Nanobody variants against a Rhodococcus Ig-like domain

The site on this Ig-like domain-containing protein from Rhodococcus poses a mixed chemical problem. Its strands and loops expose prolines, leucines and a tyrosine among charged side chains, so a binder has to cover nonpolar surface while leaving polar groups either partnered or in water.

Target sequence: MNTDGWTERWPQHPVIRTFDPPRPVRVDIGKALPLGRGGAARADYVSMRVKSSAVCLSGLLPALQTHWFQIFDGQWCAAITVYVTDAAGSNSLELDMIVTADAISEPPSPSS

Starting nanobody: QLQLVESGGGLVQPGGSLRLSCEASGFSVRNKLVGWYRQAPGKQRELVAIIYMGDKANYADSVKGRFTISRDNAKNTVYLQMNSLRPEDTAIYYCATDVVGGGLTPTAETYWGKGTPVTVSS

Modelled complex:
């Protein structure tokens, strides 16, 4: 995400916060997805070819967060890059998304 | 069984170099998001380098220009080349990645290595 056109009006309270390096997170696609509510119900009449080869945009996926930004109602949104695969895990690609904070979580660390 | 094993740590003088290795078993590191982390005694674990799709890499400011992360898919290994080492680089170094299970509702699981200790001391 290019933020060069943005100058903070209140530098002590920035509305755009950058991670460098990007922060590893997980995204819950069920919380983040803007698509219709019937997606899961449609899976039962989709061919096995489509199920095995399509992009799996569901579940809990790994992502890199590059920014937080605060939107008009005071909520914080995350700018993320999500790593998606097919069902077999043989193909992968990056997808850029904007999600609300409740859709992402930090990966668990081992007990110290 | 899925695991990560770090190696290559040890005792080194300031200004010296080490290469850490993170070898994966039971899954491929190809195009995975793999991070190198470190934890000094009494401190929180911090991300120092990350490699991701297209072998793109990013580094913490404290190590930029001194550390290089890389990946060898044939050996299923991610490396951290550490040059110009300083006493403040002393820590246990860990690698970590998320592995996504197959199926239509994939779920990421984080795998950590046991760590490899690095001591930078004269």
């Amino acid at each position: 995400m290019n933020t060069d056109g943005w100058t903070e009006r209140w530098p002590q309270h920035p509305v755009i916060r950058t991670f460098d390096p990007p922060r590893p997170v997980r995204v819950d696609i069920g919380k983040a997805l803007p698509l219709g509510r019937g997606g899961a119900a449609r899976a039962d009449y989709v061919s096995m070819r489509v199920k095995s080869s399509a992009v799996c945009l569901s579940g809990l996926l790994p992502a890199l967060q590059t920014h937080w930004f605060q939107i008009f109602d005071g909520q914080w949104c995350a700018a993320i890059t999500v790593y998606v695969t097919d069902a077999a895990g043989s193909n992968s690609l990056e997808l850029d998304m904007i999600v609300t904070a409740d859709a992402i979580s930090e990966p668990p660390s081992p007990s110290s | 069984q899925l695991q990560l094993v770090e190696s290559g740590g040890g005792l080194v003088q300031p200004g010296g170099s080490l290469r850490l290795s993170c070898e994966a078993s039971g899954f491929s590191v190809r195009n995975k998001l793999v991070g190198w982390y470190r934890q000094a005694p009494g401190k929180q674990r911090e991300l120092v380098a990350i490699i991701y799709m297209g072998d793109k890499a990013n580094y913490a400011d404290s190590v930029k220009g001194r550390f290089t992360i890389s990946r060898d898919n044939a050996k299923n290994t991610v490396y951290l080349q550490m040059n110009s080492l300083r006493p403040e680089d002393t820590a246990i170094y860990y690698c970590a990645t998320d592995v996504v299970g197959g199926g239509l509702t994939p779920t990421a699981e984080t795998y950590w290595g046991k760590g490899t200790p690095v001591t930078v001391s004269s």

Numbering is sequential along each chain and follows no antibody scheme. At the start, the binder's CDR1 and CDR2 loops meet target L64 and Y83, CDR3 runs past target L60 and R26, and the framework reaches target P21, P24 and P110. Every structure here is predicted, and every effect comes from comparing computed interfaces, with nothing measured. Each design is judged against the parent sequence, meaning the best one so far, and all swaps are in the binder.

1. M53T changes a CDR2 methionine lying against target Y83, S92, L93 and E94, and P106W a CDR3 proline that touches target C56 and L61 and pairs backbones with L60. Adding both should make predicted binding far weaker. No reliable pose emerges. Tryptophan may be too bulky here, but the two effects cannot be separated.

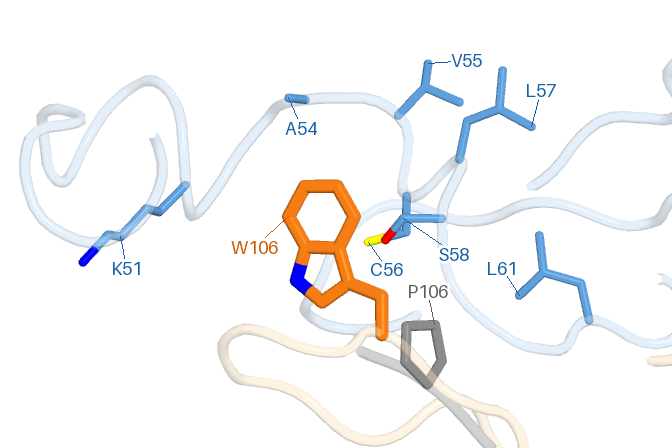
P106W near target K51, C56 and L61, with the old side chain gray, the new one orange and target residues blue. Here and below, any dashes link polar atoms that lie close in one sampled model; the text goes by what most predictions agree on, which may be fewer bonds.

2. M53P and P106A alter the same positions, while T107S trims a CDR3 threonine resting on target L60. This variant, modelled with the target, is seemingly a much weaker binder, with no dependable placement. All three side chains shrink, so lost packing is a plausible cause.

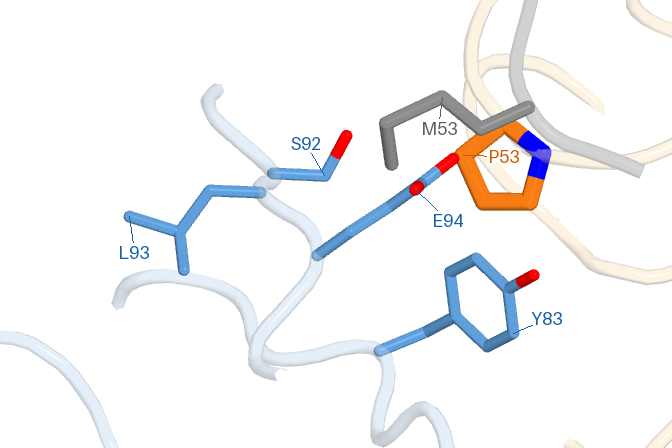
M53P beside target Y83, S92, L93 and E94.

3. The swap under evaluation is L33I, at a CDR1 leucine touching target L64 and Y83. The result is predicted to bind more tightly than the parent sequence and is carried forward. I33 keeps both contacts and adds target P62 and A63. The two residues are isomers, so branching nearer the backbone probably fits this strand better.

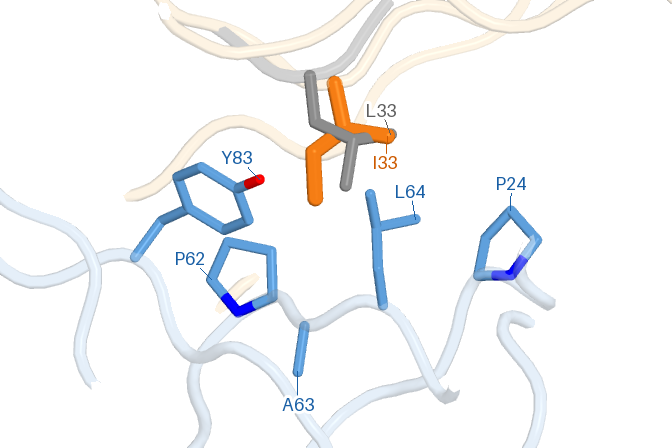
L33I among target P62, A63, L64 and Y83.

4. M53P replaces the methionine on the target's Y83 patch, N58Y a CDR2 asparagine on target P21 and P22, and T105Y a CDR3 threonine grazing target S58 and G59. Adding these is expected to weaken binding greatly. The modelled complex is too uncertain to show which swap is responsible.

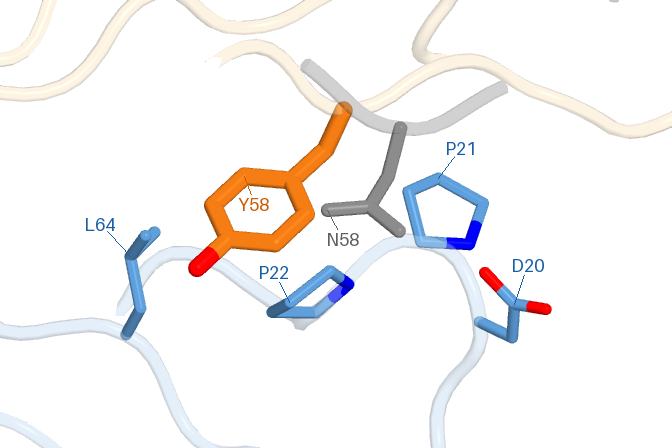
N58Y near target D20, P21, P22 and L64.

5. Y52L alters a CDR2 contact with target L64, M53P the neighbouring contact with target Y83, and L104G a CDR3 leucine that lies against target K51 and hydrogen-bonds through its backbone to S58. The modelled variant appears to be a far weaker binder and has no settled pose. Smaller side chains and altered flexibility in both loops could contribute.

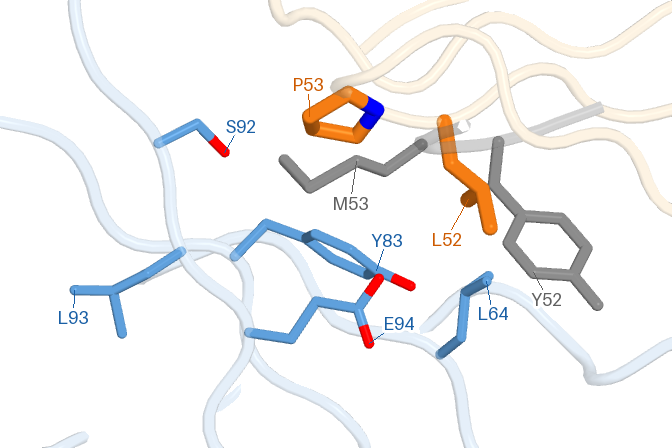
M53P and Y52L beside target L64, Y83 and E94.

6. Under evaluation are Y52D and L104Q, at the contacts with target L64 and K51, and Y59D, at a CDR2 tyrosine just reaching target D20 and P21. Predicted binding is much looser than for the parent sequence, and the binder cannot be placed reliably. Added negative charge may be unwelcome near target L64 and D20.

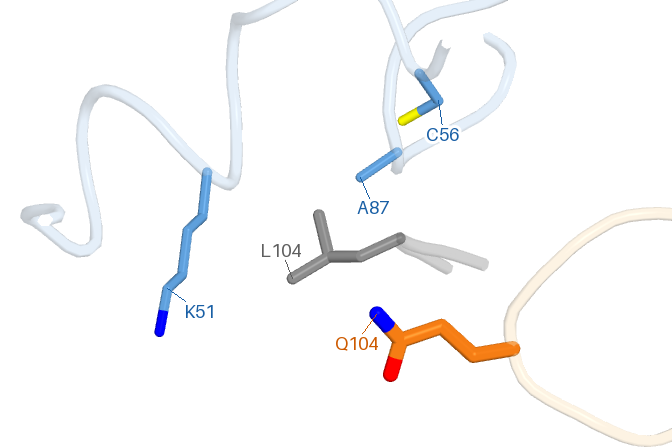
L104Q, laid onto the parent's pose, near target K51, C56 and A87.

7. N58Y and T105Y change the asparagine on target P21 and P22 and the threonine skimming target S58 and G59. Adding this pair should tighten predicted binding, and both are kept. Y58 holds the prolines and reaches target L64, while Y105 settles on target S58 and G59, probably because rings offer broader packing surfaces. Binder N31 gains a hydrogen bond to target Y83 and binder I50 meets target L64, though binder G103 loses its bond to target A87. Design 4 differs only by M53P, which isolates proline as harmful in that setting.

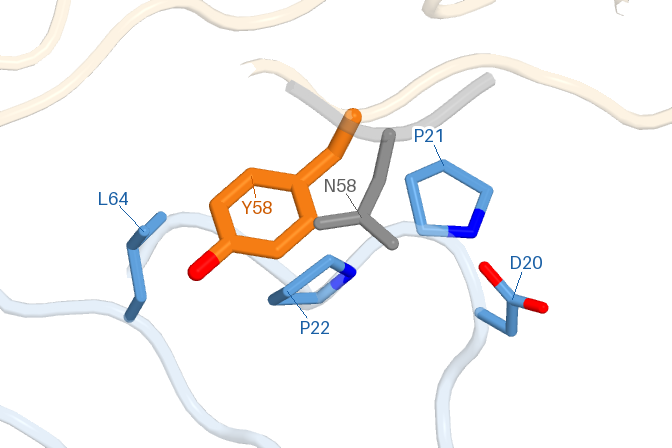
N58Y with target P21, P22 and L64.

8. Y52L replaces a tyrosine that now touches target L64, T81, Y83 and E94 and hydrogen-bonds to the Y83 backbone. A108L enlarges a CDR3 alanine whose backbone bonds to target R26 and L60. Modelled in complex, this variant seems a much weaker binder, without a trustworthy pose. Leucine at 108 may crowd those backbone bonds, although losing the tyrosine could also matter.

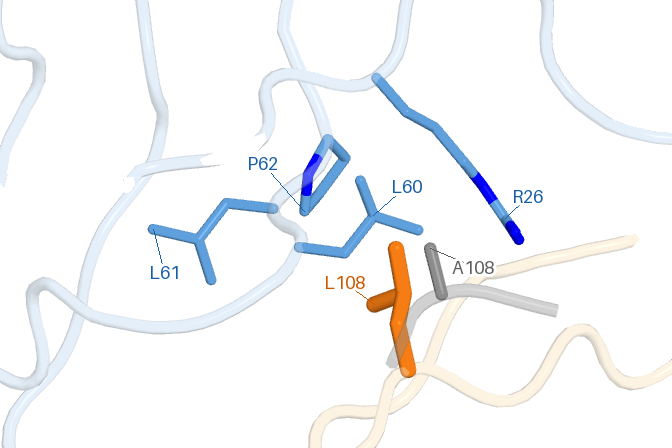
A108L beside target R26, L60, L61 and P62.

9. Here the swap is T107Y, at the threonine against target L60. The design is predicted to bind more loosely than the parent sequence. Y107 makes no consistent target contact, which suggests that the ring cannot use the spot where the compact threonine sits.

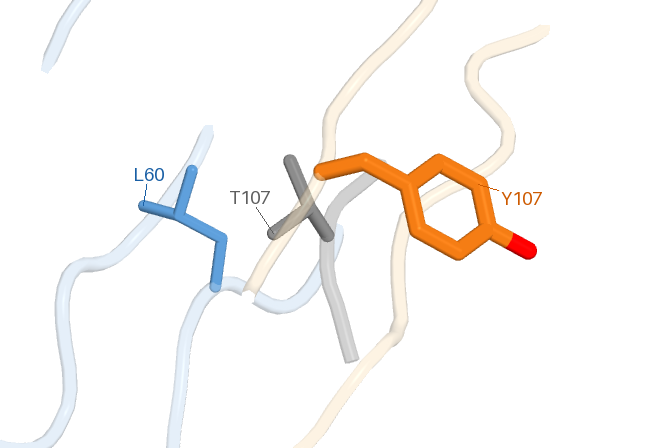
T107Y next to target L60.

10. N31Y replaces the CDR1 asparagine that touches and hydrogen-bonds to target Y83, and M53H the methionine spanning target Y83 and S92 to E94. Adding both should leave predicted binding far weaker. No clear pose results, perhaps because two new rings compete for space around the same target tyrosine.

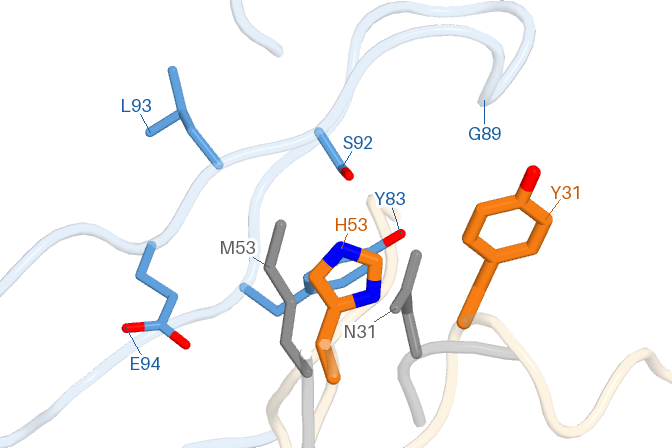
M53H and N31Y, laid onto the parent's pose, near target Y83, G89 and S92.

11. M53V shortens that methionine, D98E lengthens a CDR3 aspartate that touches target P62 and forms a salt bridge with R26, and A108D puts a charge where alanine meets target R26 and L60. The modelled variant is seemingly a far weaker binder. It docks differently, with V53 on target F19, E98 paired with target R17 and D108 lacking a steady partner. The cost of burying a charge at 108 is one possible cause.

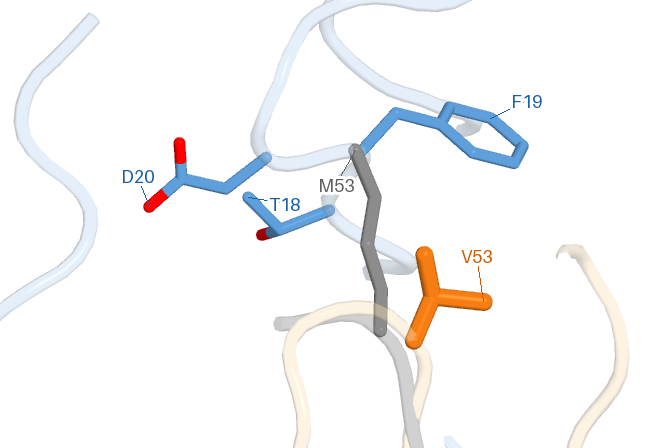
M53V near target T18, F19 and D20, with the parent laid onto the variant's pose.

12. K56R is evaluated alone, at the CDR2 lysine that forms a salt bridge with target E94. Computed binding is far looser than for the parent sequence, and the pose becomes uncertain. Since the charge is unchanged, the position probably depends on lysine's reach or smaller tip.

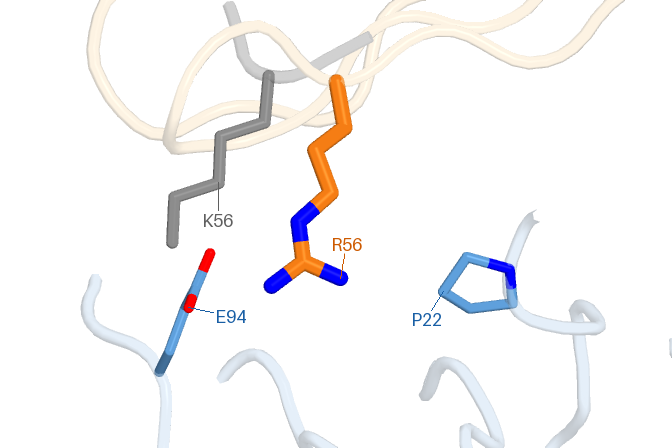
K56R beside target P22 and E94.

13. K56Y removes the charge facing target E94, and A108W replaces the alanine against target R26 and L60. Adding the two is expected to weaken binding sharply. No convincing complex forms in the model. A lost salt bridge, crowding at 108 or both could account for this.

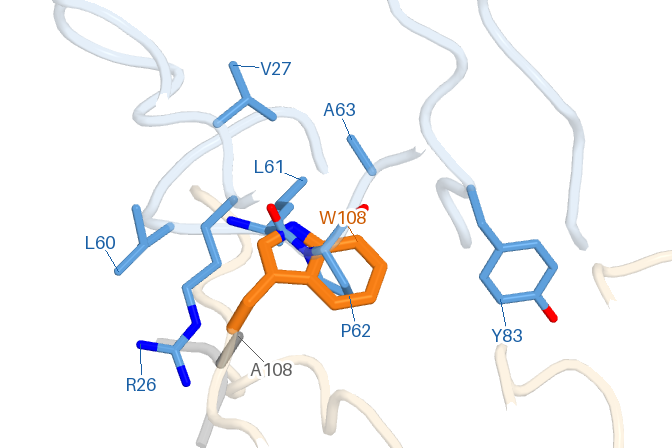
A108W, laid onto the parent's pose, among target R26, L60, L61 and P62.

14. Y59L changes the tyrosine that only brushes target D20 and P21. This variant, modelled with the target, appears to bind far more weakly. L59 is just as peripheral, so its own contacts do not explain the drop. The effect may be indirect, as binder N31 shifts its hydrogen bond from target Y83 to S92, and binder Y52 loses target T81 and its bond to the Y83 backbone.

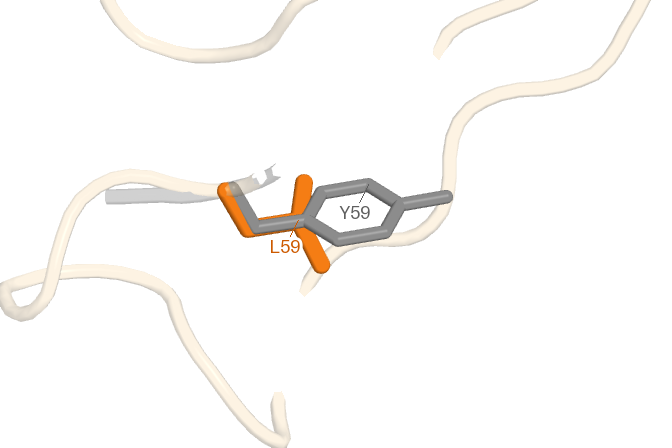
Y59L, with no target residue close enough to be drawn.

15. The swap in question is D98L, at the aspartate paired with target R26 and touching P62. The design is predicted to be a looser binder than the parent sequence. L98 lies against target P62 and P107, but the salt bridge goes, as does the hydrogen bond from binder T110 to target R26. Extra nonpolar contact apparently cannot repay the arginine's lost partners.

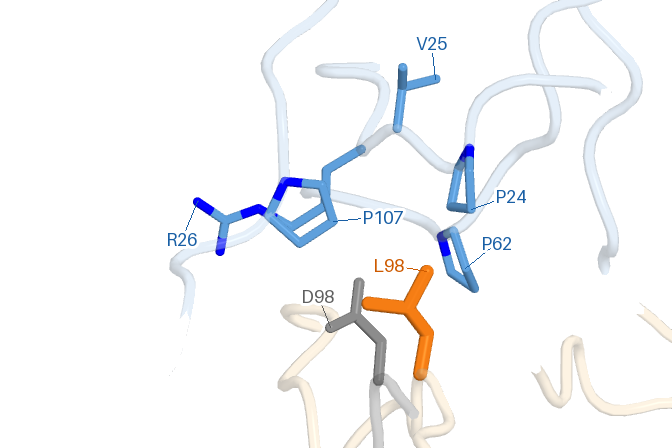
D98L near target R26, P62 and P107.

16. I33L returns leucine to the position on target P62, A63 and L64, while M53P replaces the methionine on target Y83 and S92 to E94. Adding both should make predicted binding much weaker. The pose is unresolved, but the outcome agrees with earlier comparisons that favor I33 and disfavor proline beside binder Y52.

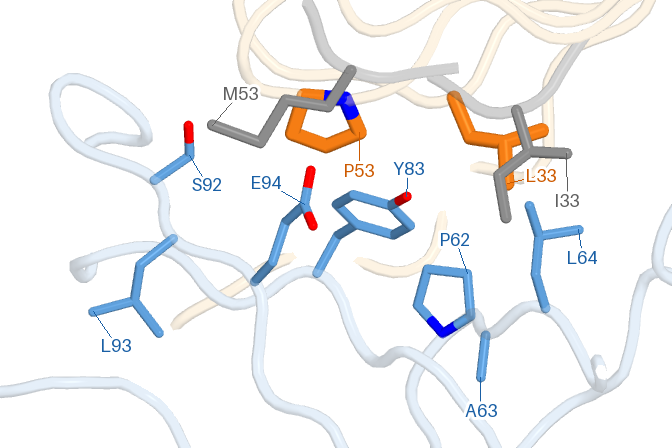
M53P and I33L with target P62, L64, Y83 and E94.

17. Y52V and M53P replace the tyrosine and methionine that together cover target L64, T81, Y83 and S92 to E94. The modelled variant is seemingly a stronger binder and becomes the parent sequence. V52 and P53 both rest on target Y83, binder I33 regains that ring, and binder N31 leaves it to bond with the target G89 backbone. The pair touches less of the target, so contacts alone do not explain the gain. Proline may give a useful loop shape beside valine that it does not give beside tyrosine or leucine.

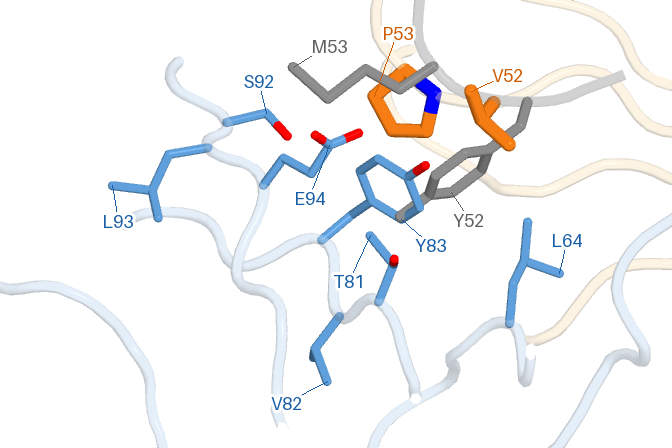
Y52V and M53P near target L64, T81, Y83 and E94.

18. Evaluated together are Y59K, at the fringe of target D20 and P21, D98E, at the salt bridge to target R26, and L104N, at a leucine now touching target A43 and bonding through its backbone to S58. Predicted binding is tighter than for the parent sequence, and all three are kept. E98 retains the bridge and lies along target R26, P62 and P107, while K59 and N104 make only glancing contact. Binder Y105 gains hydrogen bonds to target D28 and the G30 backbone, though binder W112 loses one to target P108. Glutamate may help by combining charge with packing, but no swap is isolated.

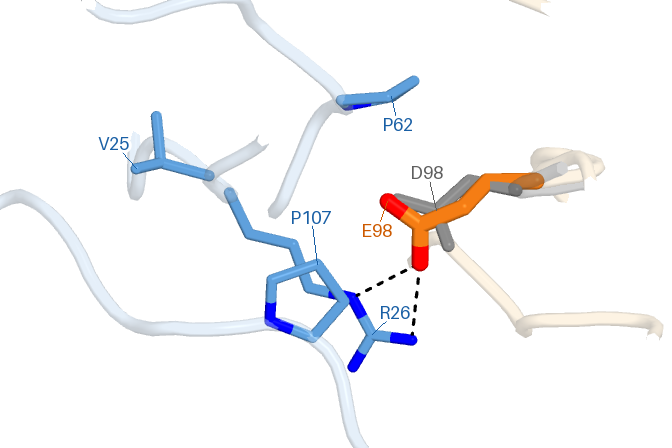
D98E beside target V25, R26, P62 and P107.

19. I50Y enlarges a CDR2 isoleucine on target L64, Y58L replaces the ring on target P21 and P22, and Y105F removes the hydroxyl at the contact with target D28 and G30. Adding these is expected to weaken binding, so the parent sequence stays. Y50 touches target P24 and L64, but L58 keeps only target P22 and F105 only target G59. Binder I33 and L47 also lose contacts. The missing hydrogen bonds and reduced packing probably outweigh what Y50 adds.

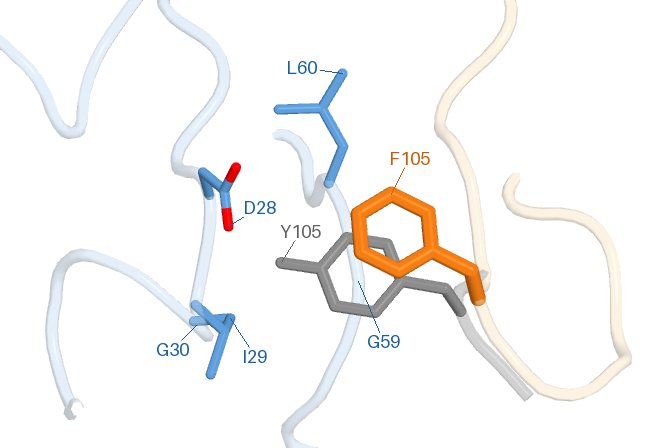
Y105F near target D28, G30 and G59.

The best overall is design 18, predicted to bind far better than the start. It carries L33I, Y52V, M53P, N58Y, Y59K, D98E, L104N and T105Y.

Final sequence: QLQLVESGGGLVQPGGSLRLSCEASGFSVRNKIVGWYRQAPGKQRELVAIIVPGDKAYKADSVKGRFTISRDNAKNTVYLQMNSLRPEDTAIYYCATEVVGGGNYPTAETYWGKGTPVTVSS

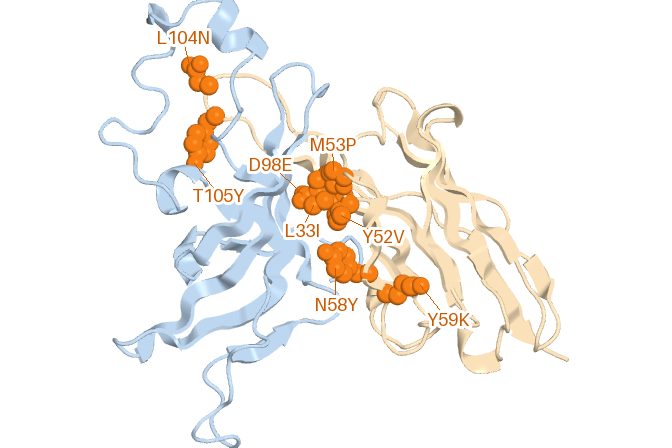
The whole final complex, with the target pale blue, the binder pale orange and side chains that differ from the start as orange spheres.

The predictions favor closely fitted nonpolar side chains on the target's P62, L64 and Y83 surface, supplied by binder I33, I50, V52 and P53. The last two are best treated as a unit, since every design with P53 but without V52 fares much worse. Tyrosines are favored at binder 58 and 105, one covering target P21 and P22 and the other hydrogen-bonding to target D28 and G30, although they are only ever changed together. Framework L47, R45 and W112 cover further target prolines.

For the charged groups, the predictions favor an acid at binder 98 facing target R26 and lysine at binder 56 facing target E94, with binder K64 also pairing with target D20. In CDR3 they favor compact P106, T107 and A108, a stretch whose backbone bonds to target L60 and R26. They argue against arginine at 56, leucine at 59 or 98 and tyrosine at 107, each unfavorable alone. Bulk or charge at 108 also looks best avoided, though that evidence comes only from combined swaps.